Client: Which surface of the target does this antibody Fv cover?

The target, a DUF3846 domain-containing protein: MPPITIASSDDHRFALIIQPTGAFRLLAWLPVSTPHHALCCDTARPVDLTTTLTLWIDQDAAAYGEKPNRAAHGLIQLYRPAPLPYVGNVVLTGTPDSDGTAAGLSRPQALALIDLYLDTATVGLMPRPRS

The starting design: VH: EVQLVQSGAEVKKPGESLKISCKGSGYNVLFTEIGWVRQMPGKGLEWMGMIDPLDSEKYYSEKFKVQVTISADKSISTAYLQWSSLKASDTAMYYCARLPKPNTEDGMYWGQGTLVTVSS VL: DIVMTQTPLSLSVTPGQPASISCRSSQSLVNYDGYNRLHWYLQKPGQSPQLLIYEASNRASGVPDRFSGSGSGTDFTLKISRVEAEDVGVYYCMQLLTKAPTFGQGTKVEIK

This is the structural model for those sequences.
Amino acid sequence: MPPITIASSDDHRFALIIQPTGAFRLLAWLPVSTPHHALCCDTARPVDLTTTLTLWIDQDAAAYGEKPNRAAHGLIQLYRPAPLPYVGNVVLTGTPDSDGTAAGLSRPQALALIDLYLDTATVGLMPRPRS
Amino acid sequence: EVQLVQSGAEVKKPGESLKISCKGSGYNVLFTEIGWVRQMPGKGLEWMGMIDPLDSEKYYSEKFKVQVTISADKSISTAYLQWSSLKASDTAMYYCARLPKPNTEDGMYWGQGTLVTVSS
Amino acid sequence: DIVMTQTPLSLSVTPGQPASISCRSSQSLVNYDGYNRLHWYLQKPGQSPQLLIYEASNRASGVPDRFSGSGSGTDFTLKISRVEAEDVGVYYCMQLLTKAPTFGQGTKVEIK
């Protein structure tokens, strides 16, 4: 029997925010949540990484003097090579619906993404346990 | 440079199992979705399904979701397509493909194909 | 699943003459960002499919300018302004709007 992804039983209630310092956290992603509120910016720009994963950035962050997000750059390079890191905080969500509303990440997505981020990041994180 | 290299041609009998592989190389190829496409002899392309190697989530087309299993081992950058019990109607060319990246000039990359022949 | 319907299914073209292939989808392929998630592939005899046109109208690198794509929403067209011998093969449209991509039936192009 093939594995089944059960989207309705895995509430898509998460977003992942990564700061230029390397600090990260899961955000509660509610129906009213928006990327520009999470980034505290006027306009959030989407960058689709896969059909289920979208990166959001503040397109004006460099103009406001925000720092390059080198911590997130390593993760993003795995999906979409870019010559320079994006600037400021970045937010990861599910890919928007037809109306442009950003979907949340499922719990399996969010946890896998954190694991991948930790494997690619070197900034100030606790050592991962060995099995 | 992205490359997808598939396992070699297979000749099988009905009822046997089979697992064919698609190994990716090049920059970050298996951190994007990998799909499988069937082409029966003399027929068109049929999307079978795909896997996101990050979380192992699978998305099957309705026609194929009980016929095959898609899997991946990201530690060796390899995706798999497998049958528990082959039928003669499974005779076809099978391609793996990396999906095009959205909003970029990055197109789809295709493996060279694996010919599977199932005959008694 | 989004149904993709190509017409014609077969073309026999005199060299140097134009060809036009239509692809219709059962629902709009316009993504939230305004781009059409519609691609055109050519499968030459004995080869894997290769990208011709991405996002309805953009030629892939190395594709001659005699190929052009147009259309939006549900109706798309691939045109070859002057068909050459190297253009023979089967042309497919593919939608990539959803997690269940689908292909058109294919249009076989051959030289008279």
């Amino acid at each position: 029997m093939p594995p089944i992804t059960i989207a309705s039983s895995d509430d898509h209630r998460f977003a992942l925010i990564i700061q230029p310092t390397g600090a990260f956290r899961l955000l509660a992603w509610l129906p009213v949540s928006t990327p520009h509120h999470a980034l505290c910016c006027d306009t959030a720009r989407p960058v689709d990484l896969t059909t289920t994963l979208t990166l959001w950035i503040d397109q004006d962050a460099a103009a406001y003097g925000e720092k390059p997000n080198r911590a997130a750059h390593g993760l993003i390079q795995l999906y979409r090579p870019a010559p320079l890191p994006y600037v400021g905080n970045v937010v990861l969500t599910g890919t928007p619906d037809s109306d442009g509303t950003a979907a949340g990440l499922s719990r399996p997505q969010a946890l896998a993404l954190i694991d991948l981020y930790l494997d690619t990041a070197t900034v100030g994180l606790m050592p991962r346990p060995r099995s | 440079e992205v490359q997808l290299v598939q396992s070699g041609a297979e000749v099988k009998k009905p009822g046997e199992s089979l697992k064919i592989s698609c190994k990716g190389s090049g920059y970050n190829v298996l951190f994007t979705e990998i799909g499988w496409v069937r082409q029966m002899p003399g027929k068109g392309l049929e999307w079978m399904g795909m896997i996101d190697p990050l979380d192992s989530e699978k998305y099957y087309s309705e026609k194929f979701k009980v016929q095959v299993t898609i899997s991946a081992d990201k530690s060796i950058s390899t995706a798999y397509l497998q049958w528990s019990s082959l039928k003669a109607s499974d005779t076809a060319m099978y391609y793996c493909a990396r999906l095009p990246k959205p909003n970029t000039e990055d197109g789809m990359y295709w493996g060279q194909g694996t010919l599977v022949t199932v005959s008694s | 699943d989004i149904v993709m319907t190509q017409t014609p299914l077969s073309l026999s073209v005199t060299p140097g003459q134009p060809a036009s292939i239509s692809c219709r989808s059962s629902q709009s392929l316009v993504n939230y960002d305004g781009y059409n998630r519609l691609h055109w592939y050519l499968q030459k005899p004995g080869q894997s499919p290769q990208l011709l046109i991405y996002e309805a109208s953009n030629r892939a690198s190395g594709v001659p300018d005699r190929f052009s794509g147009s259309g939006s929403g549900t109706d798309f067209t691939l045109k070859i302004s002057r068909v050459e011998a190297e253009d023979v093969g089967v042309y497919y449209c593919m939608q990539l709007l959803t997690k269940a991509p689908t292909f058109g039936q294919g249009t076989k192009v051959e030289i008279k």

Consultant: It covers a strand and loop from Pro46 to Thr52, a loop around Pro96, and a helical patch including Leu78, Tyr79, Ala112 and Leu116. Binder residues carry VH or VL and are numbered sequentially along each chain; unlabelled residues are the target's. All structures and binding outcomes here are computed rather than measured.

Client: Take VH Met50→Tyr, Asp55→His and Pro102→His together. The methionine grazes Thr51, the aspartate skims Pro108, Gln109 and Ala112, and the proline rests on Asp48. Does this mutant hold the target as well as the starting design?

Consultant: No, it is predicted to hold less well. The new side chains hydrogen-bond to Thr51, Tyr79 and Asp48 respectively, but the pose shifts and VL Tyr32 loses its packing against Asp48. The rearrangement may cost more than the bonds return.

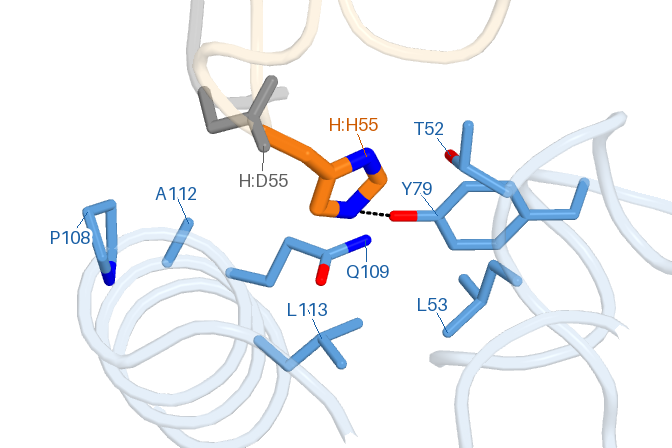
VH Asp55→His, old side chain gray and new orange, with target Tyr79, Gln109 and Leu113 in blue. Each close-up shows one of several predicted models, with close polar atoms joined by dashes; the text counts only contacts that most of the models share.

Client: How do VH Phe31→Leu, VH Asp55→Asn and VL Tyr32→Phe look for binding? The original phenylalanine lies against Leu78, Tyr79 and Leu116, the aspartate skims Gln109, and the tyrosine hydrogen-bonds to Asp48.

Consultant: Poor; predicted binding deteriorates. In a shifted pose, the asparagine bonds to Ser106, but the leucine misses Leu116 and the new phenylalanine lacks the hydroxyl for Asp48. Either loss could be responsible.

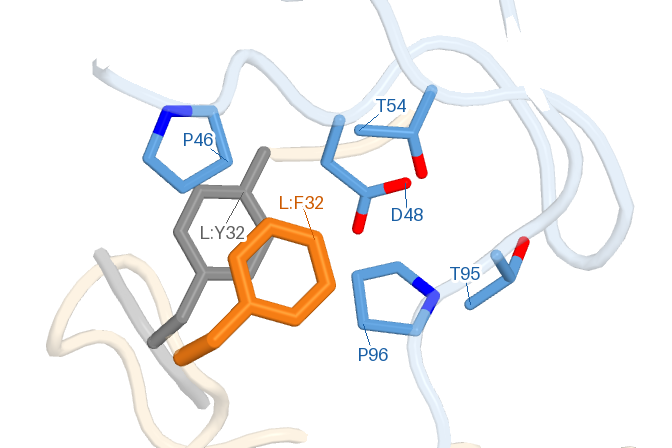
VL Tyr32→Phe near Pro46, Asp48 and Pro96, with the old binder laid onto the new pose.

Client: VH Tyr59 leans on Thr52. Does Tyr59→Arg do anything to binding at all?

Consultant: Not really, it's predicted to be neutral. Arginine trades that packing for a hydrogen bond to Thr51, apparently an even exchange.

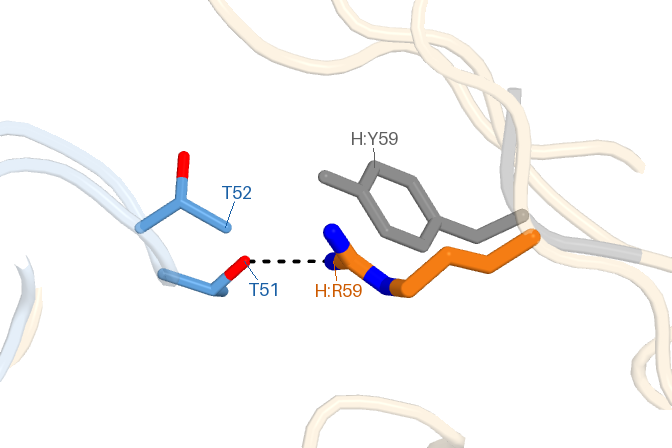
VH Tyr59→Arg beside Thr51 and Thr52.

Client: VH Thr104 only brushes Arg80. How should Thr104→Gln rank against the incumbent?

Consultant: About level in predicted binding. The longer glutamine reaches Arg80 and VH Lys101 meets Tyr79, but these contacts seem to add little. The starting design remains the incumbent.

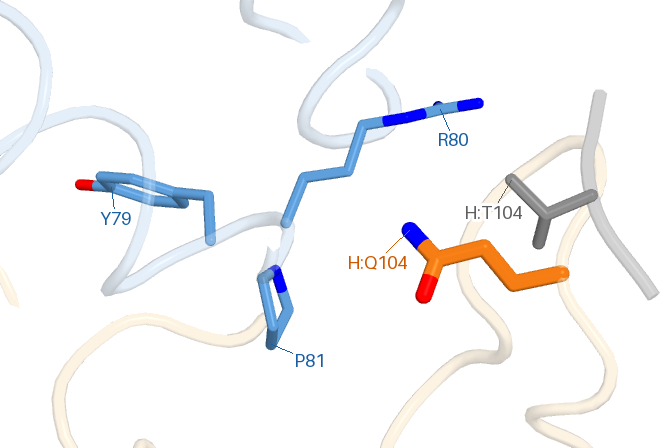
VH Thr104→Gln near Tyr79, Arg80 and Pro81.

Client: In CDR-H3, consider VH Leu99→Tyr, Pro102→Leu and Asn103→Pro. The originals respectively graze Thr51, rest on Asp48 and brush Arg80. Does this mutant hold on as well as before?

Consultant: No, it is predicted to hold far less well. No reliable pose emerges, so contacts can't explain it. Moving a proline while adding bulk might distort the loop.

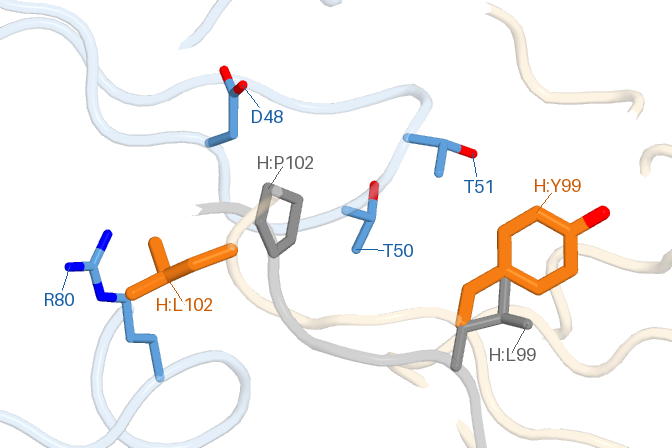
VH Pro102→Leu and Leu99→Tyr with Asp48, Thr50, Thr51 and Arg80.

Client: VL Asp33, in CDR-L1, sits close to the target's Asp48. How does Asp33→Gln look?

Consultant: Very promising: predicted binding improves greatly, and this becomes the incumbent. Glutamine settles against Pro46, and VH Pro102 gains contact with Thr50. Relieving repulsion between two carboxylates probably explains the gain, which comes despite VL Arg37 losing its salt bridge to Asp48.

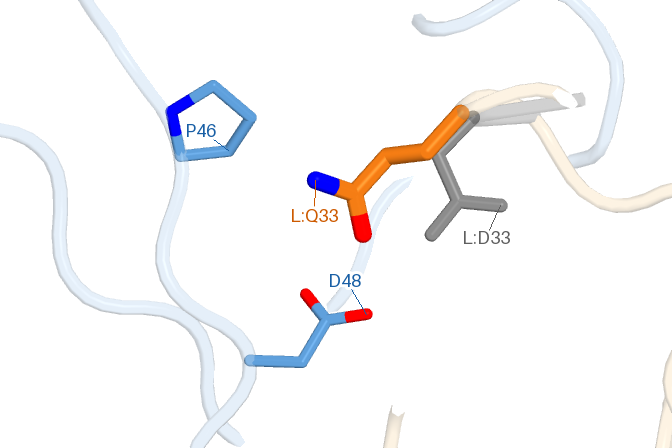
VL Asp33→Gln beside Pro46 and Asp48.

Client: VH Asp55, in CDR-H2, now lies against Pro108 and Gln109. Does Asp55→Asn alone do anything?

Consultant: Yes, it strengthens predicted binding and is carried forward. Asparagine keeps both contacts, while VH Glu33 gains hydrogen bonds to Thr50 and Thr52. A neutral amide may seat better against this helix. Its earlier appearance in a losing mutant shows how a combination can hide a useful change.

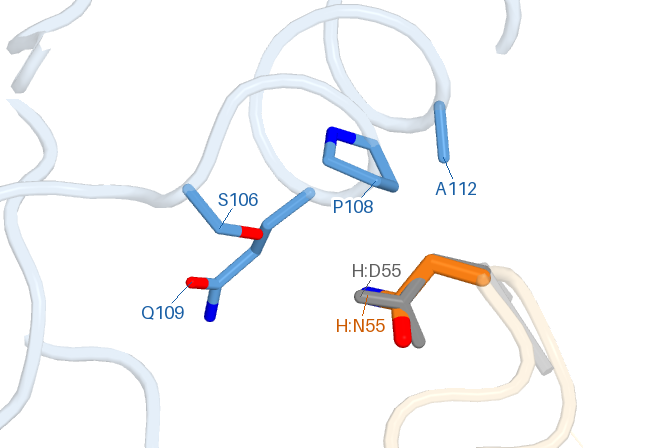
VH Asp55→Asn near Ser106, Pro108 and Gln109.

Client: VL Gln33 rests on Pro46. Where should Gln33→Ile rank?

Consultant: Below the incumbent in predicted binding. Isoleucine hardly reaches Pro46, and VH Glu33 loses its bonds to Thr52. Beyond being uncharged, glutamine seems to offer a reach or polarity that the branched side chain lacks.

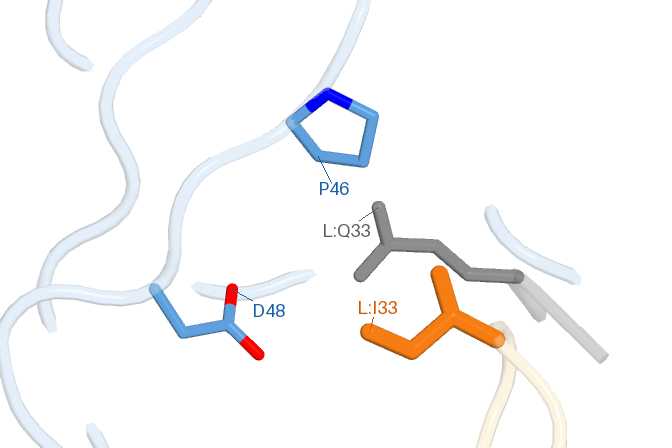
VL Gln33→Ile beside Pro46 and Asp48.

Client: Now VH Thr32→Tyr, VH Leu99→Val and VL Leu96→Phe. The old VH residues graze Thr50 and Thr51 respectively, and the VL leucine has no stable contact. Does this mutant hold on as well?

Consultant: Yes, and it is predicted to hold even better, so all three changes enter the incumbent. The phenylalanine presses on Thr51, the valine only grazes it, and the tyrosine has no lasting target contact. The pose shifts, with VH Lys101 bonding to the Leu49 backbone and VL Leu97 meeting Ser98. The phenylalanine ring may fill a gap, but no change is tested alone.

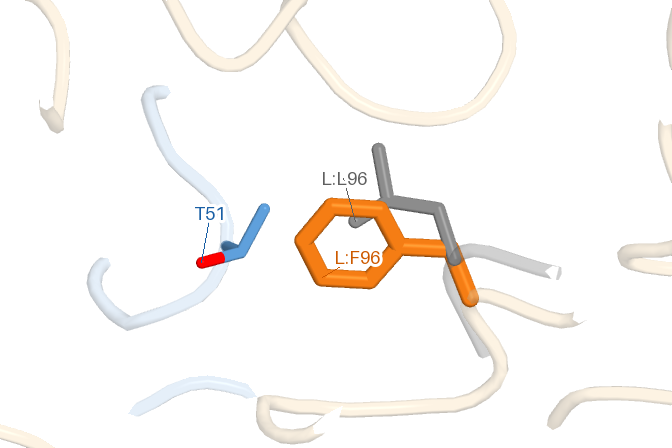
VL Leu96→Phe beside Thr51.

Client: How do VH Tyr59→Pro, VL Asn31→Tyr and VL Thr98→Val look? The original tyrosine leans on Thr52, the asparagine brushes Ser98, and the threonine skims Thr51, Asp97 and Ser98.

Consultant: Very poor; predicted binding deteriorates sharply. The new tyrosine bonds to the Pro96 backbone and valine meets Asp97, but proline gives up Thr52. VH Glu33 also loses its Thr50 bond, and VL Gln33 leaves Pro46. Proline may disturb the CDR-H2 backbone, though the blame could be shared.

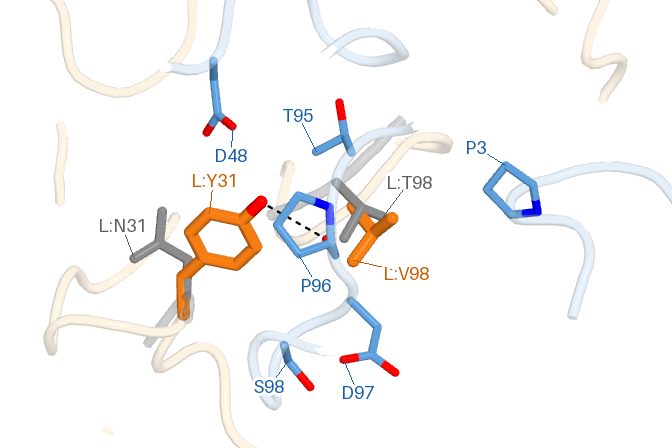
VL Asn31→Tyr and Thr98→Val near Pro96, Asp97 and Ser98.

Client: VH Asn55 sits against Gln109. Does Asn55→Gly affect binding at all?

Consultant: Yes, it is predicted to weaken it. Glycine scarcely touches Pro108 or Gln109, and although VH Glu57 picks up Gln109, the missing side chain or added flexibility probably costs more.

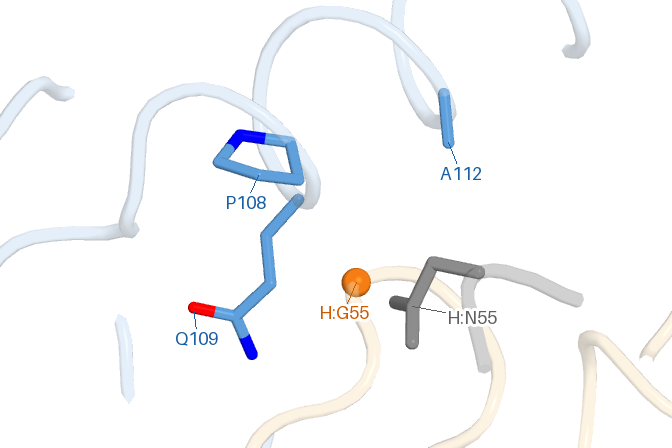
VH Asn55→Gly near Pro108, Gln109 and Ala112.

Client: Consider VH Glu33→Phe, Leu54→Met and Tyr59→Gln. The glutamate hydrogen-bonds to Thr50, Thr51 and Thr52, the leucine contacts Ala112, and the tyrosine Thr52. How should this mutant rank?

Consultant: Far below the incumbent in predicted binding. Phenylalanine touches Thr52 but cannot replace those bonds, methionine only skims the helix, and glutamine finds no steady partner. Losing the glutamate's network is the likeliest cause, though it isn't isolated.

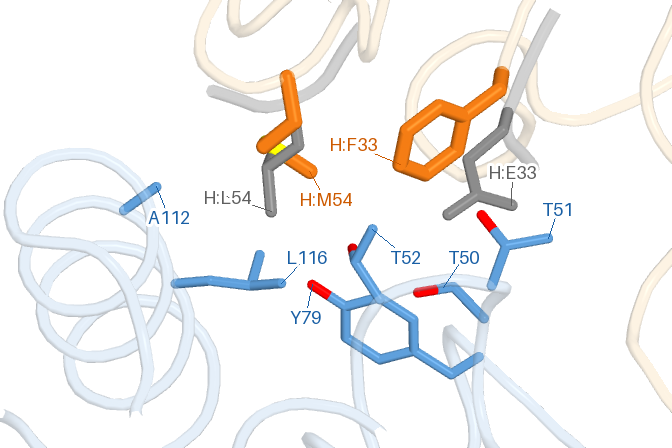
VH Glu33→Phe and Leu54→Met with Thr50, Thr51, Thr52, Ala112 and Leu116.

Client: Take VH Asn28→Tyr, VH Glu57→Asp and VL Phe96→Pro. The asparagine grazes Leu78, the glutamate bonds to Ser106 and touches Pro108, and the phenylalanine covers Thr51. Does this mutant keep its grip?

Consultant: No, its predicted grip is much weaker. Tyrosine reaches Pro127 through Pro129, and aspartate keeps the Ser106 bond but misses Pro108. Proline loses the Thr51 contact and may reshape CDR-L3, a plausible but unproven source of the drop.

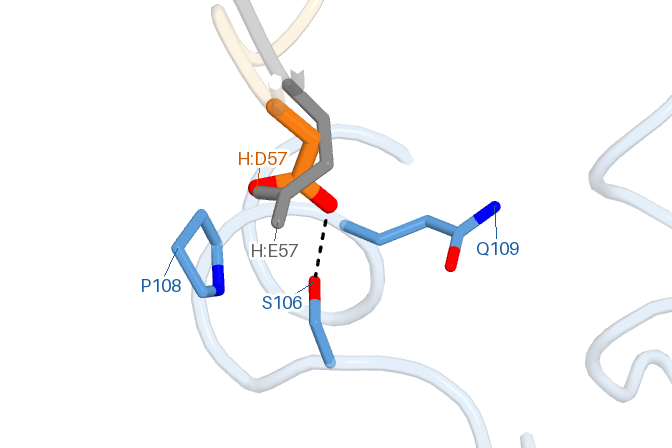
VH Glu57→Asp near Ser106, Pro108 and Gln109.

Client: How does VH Asn28→Ile look, given that the asparagine only grazes Leu78?

Consultant: Poor; computed binding declines. Isoleucine makes no stable target contact, and so small a difference in contacts doesn't explain the result.

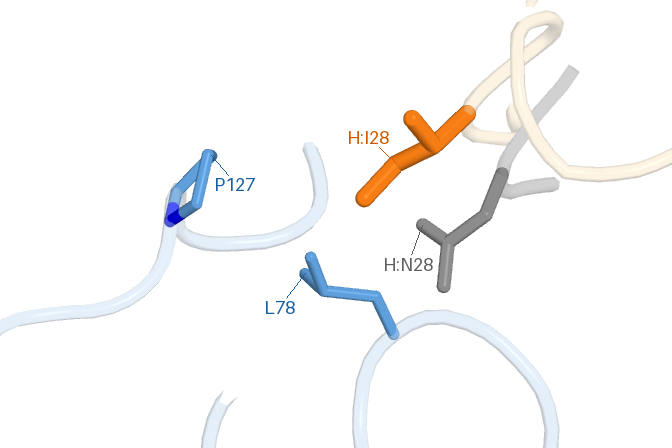
VH Asn28→Ile with Leu78 and Pro127.

Client: Which design ranks highest overall?

Consultant: The one carrying VH Thr32→Tyr, Asp55→Asn and Leu99→Val with VL Asp33→Gln and Leu96→Phe. It is predicted to bind far better than the start, and its interface is modelled with confidence.

Its sequence: VH: EVQLVQSGAEVKKPGESLKISCKGSGYNVLFYEIGWVRQMPGKGLEWMGMIDPLNSEKYYSEKFKVQVTISADKSISTAYLQWSSLKASDTAMYYCARVPKPNTEDGMYWGQGTLVTVSS VL: DIVMTQTPLSLSVTPGQPASISCRSSQSLVNYQGYNRLHWYLQKPGQSPQLLIYEASNRASGVPDRFSGSGSGTDFTLKISRVEAEDVGVYYCMQFLTKAPTFGQGTKVEIK

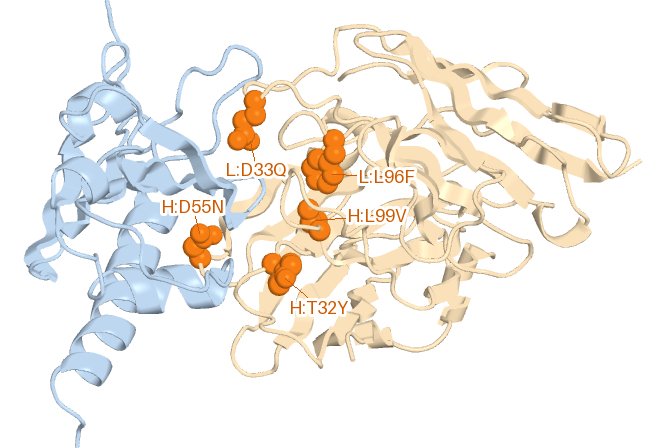
The whole final complex, target pale blue and binder pale orange, with side chains that differ from the start as orange spheres.

Client: So what does this target want from a binder?

Consultant: The predictions favor a hydrogen-bond acceptor, VH Glu33, facing Thr50 through Thr52, surrounded by packing from VH Pro102 and VL Phe96. Nearby, VH position 59 accepts tyrosine or arginine, at least in the starting design. At Asp48 and Pro46, they favor the hydroxyl-bearing ring of VL Tyr32 and the neutral amide of VL Gln33. On the helical side, the best design offers hydrophobic VH Phe31 and Leu54, an amide at VH Asn55 against Gln109, and VH Glu57 reaching Ser106 and Pro108.

They argue against a negative charge beside Asp48, isoleucine at VL 33 or VH 28, and glycine at VH 55. Less certainly, since those changes come in combinations, they disfavor replacing VH Glu33 with an aromatic ring or putting new prolines into the binding loops.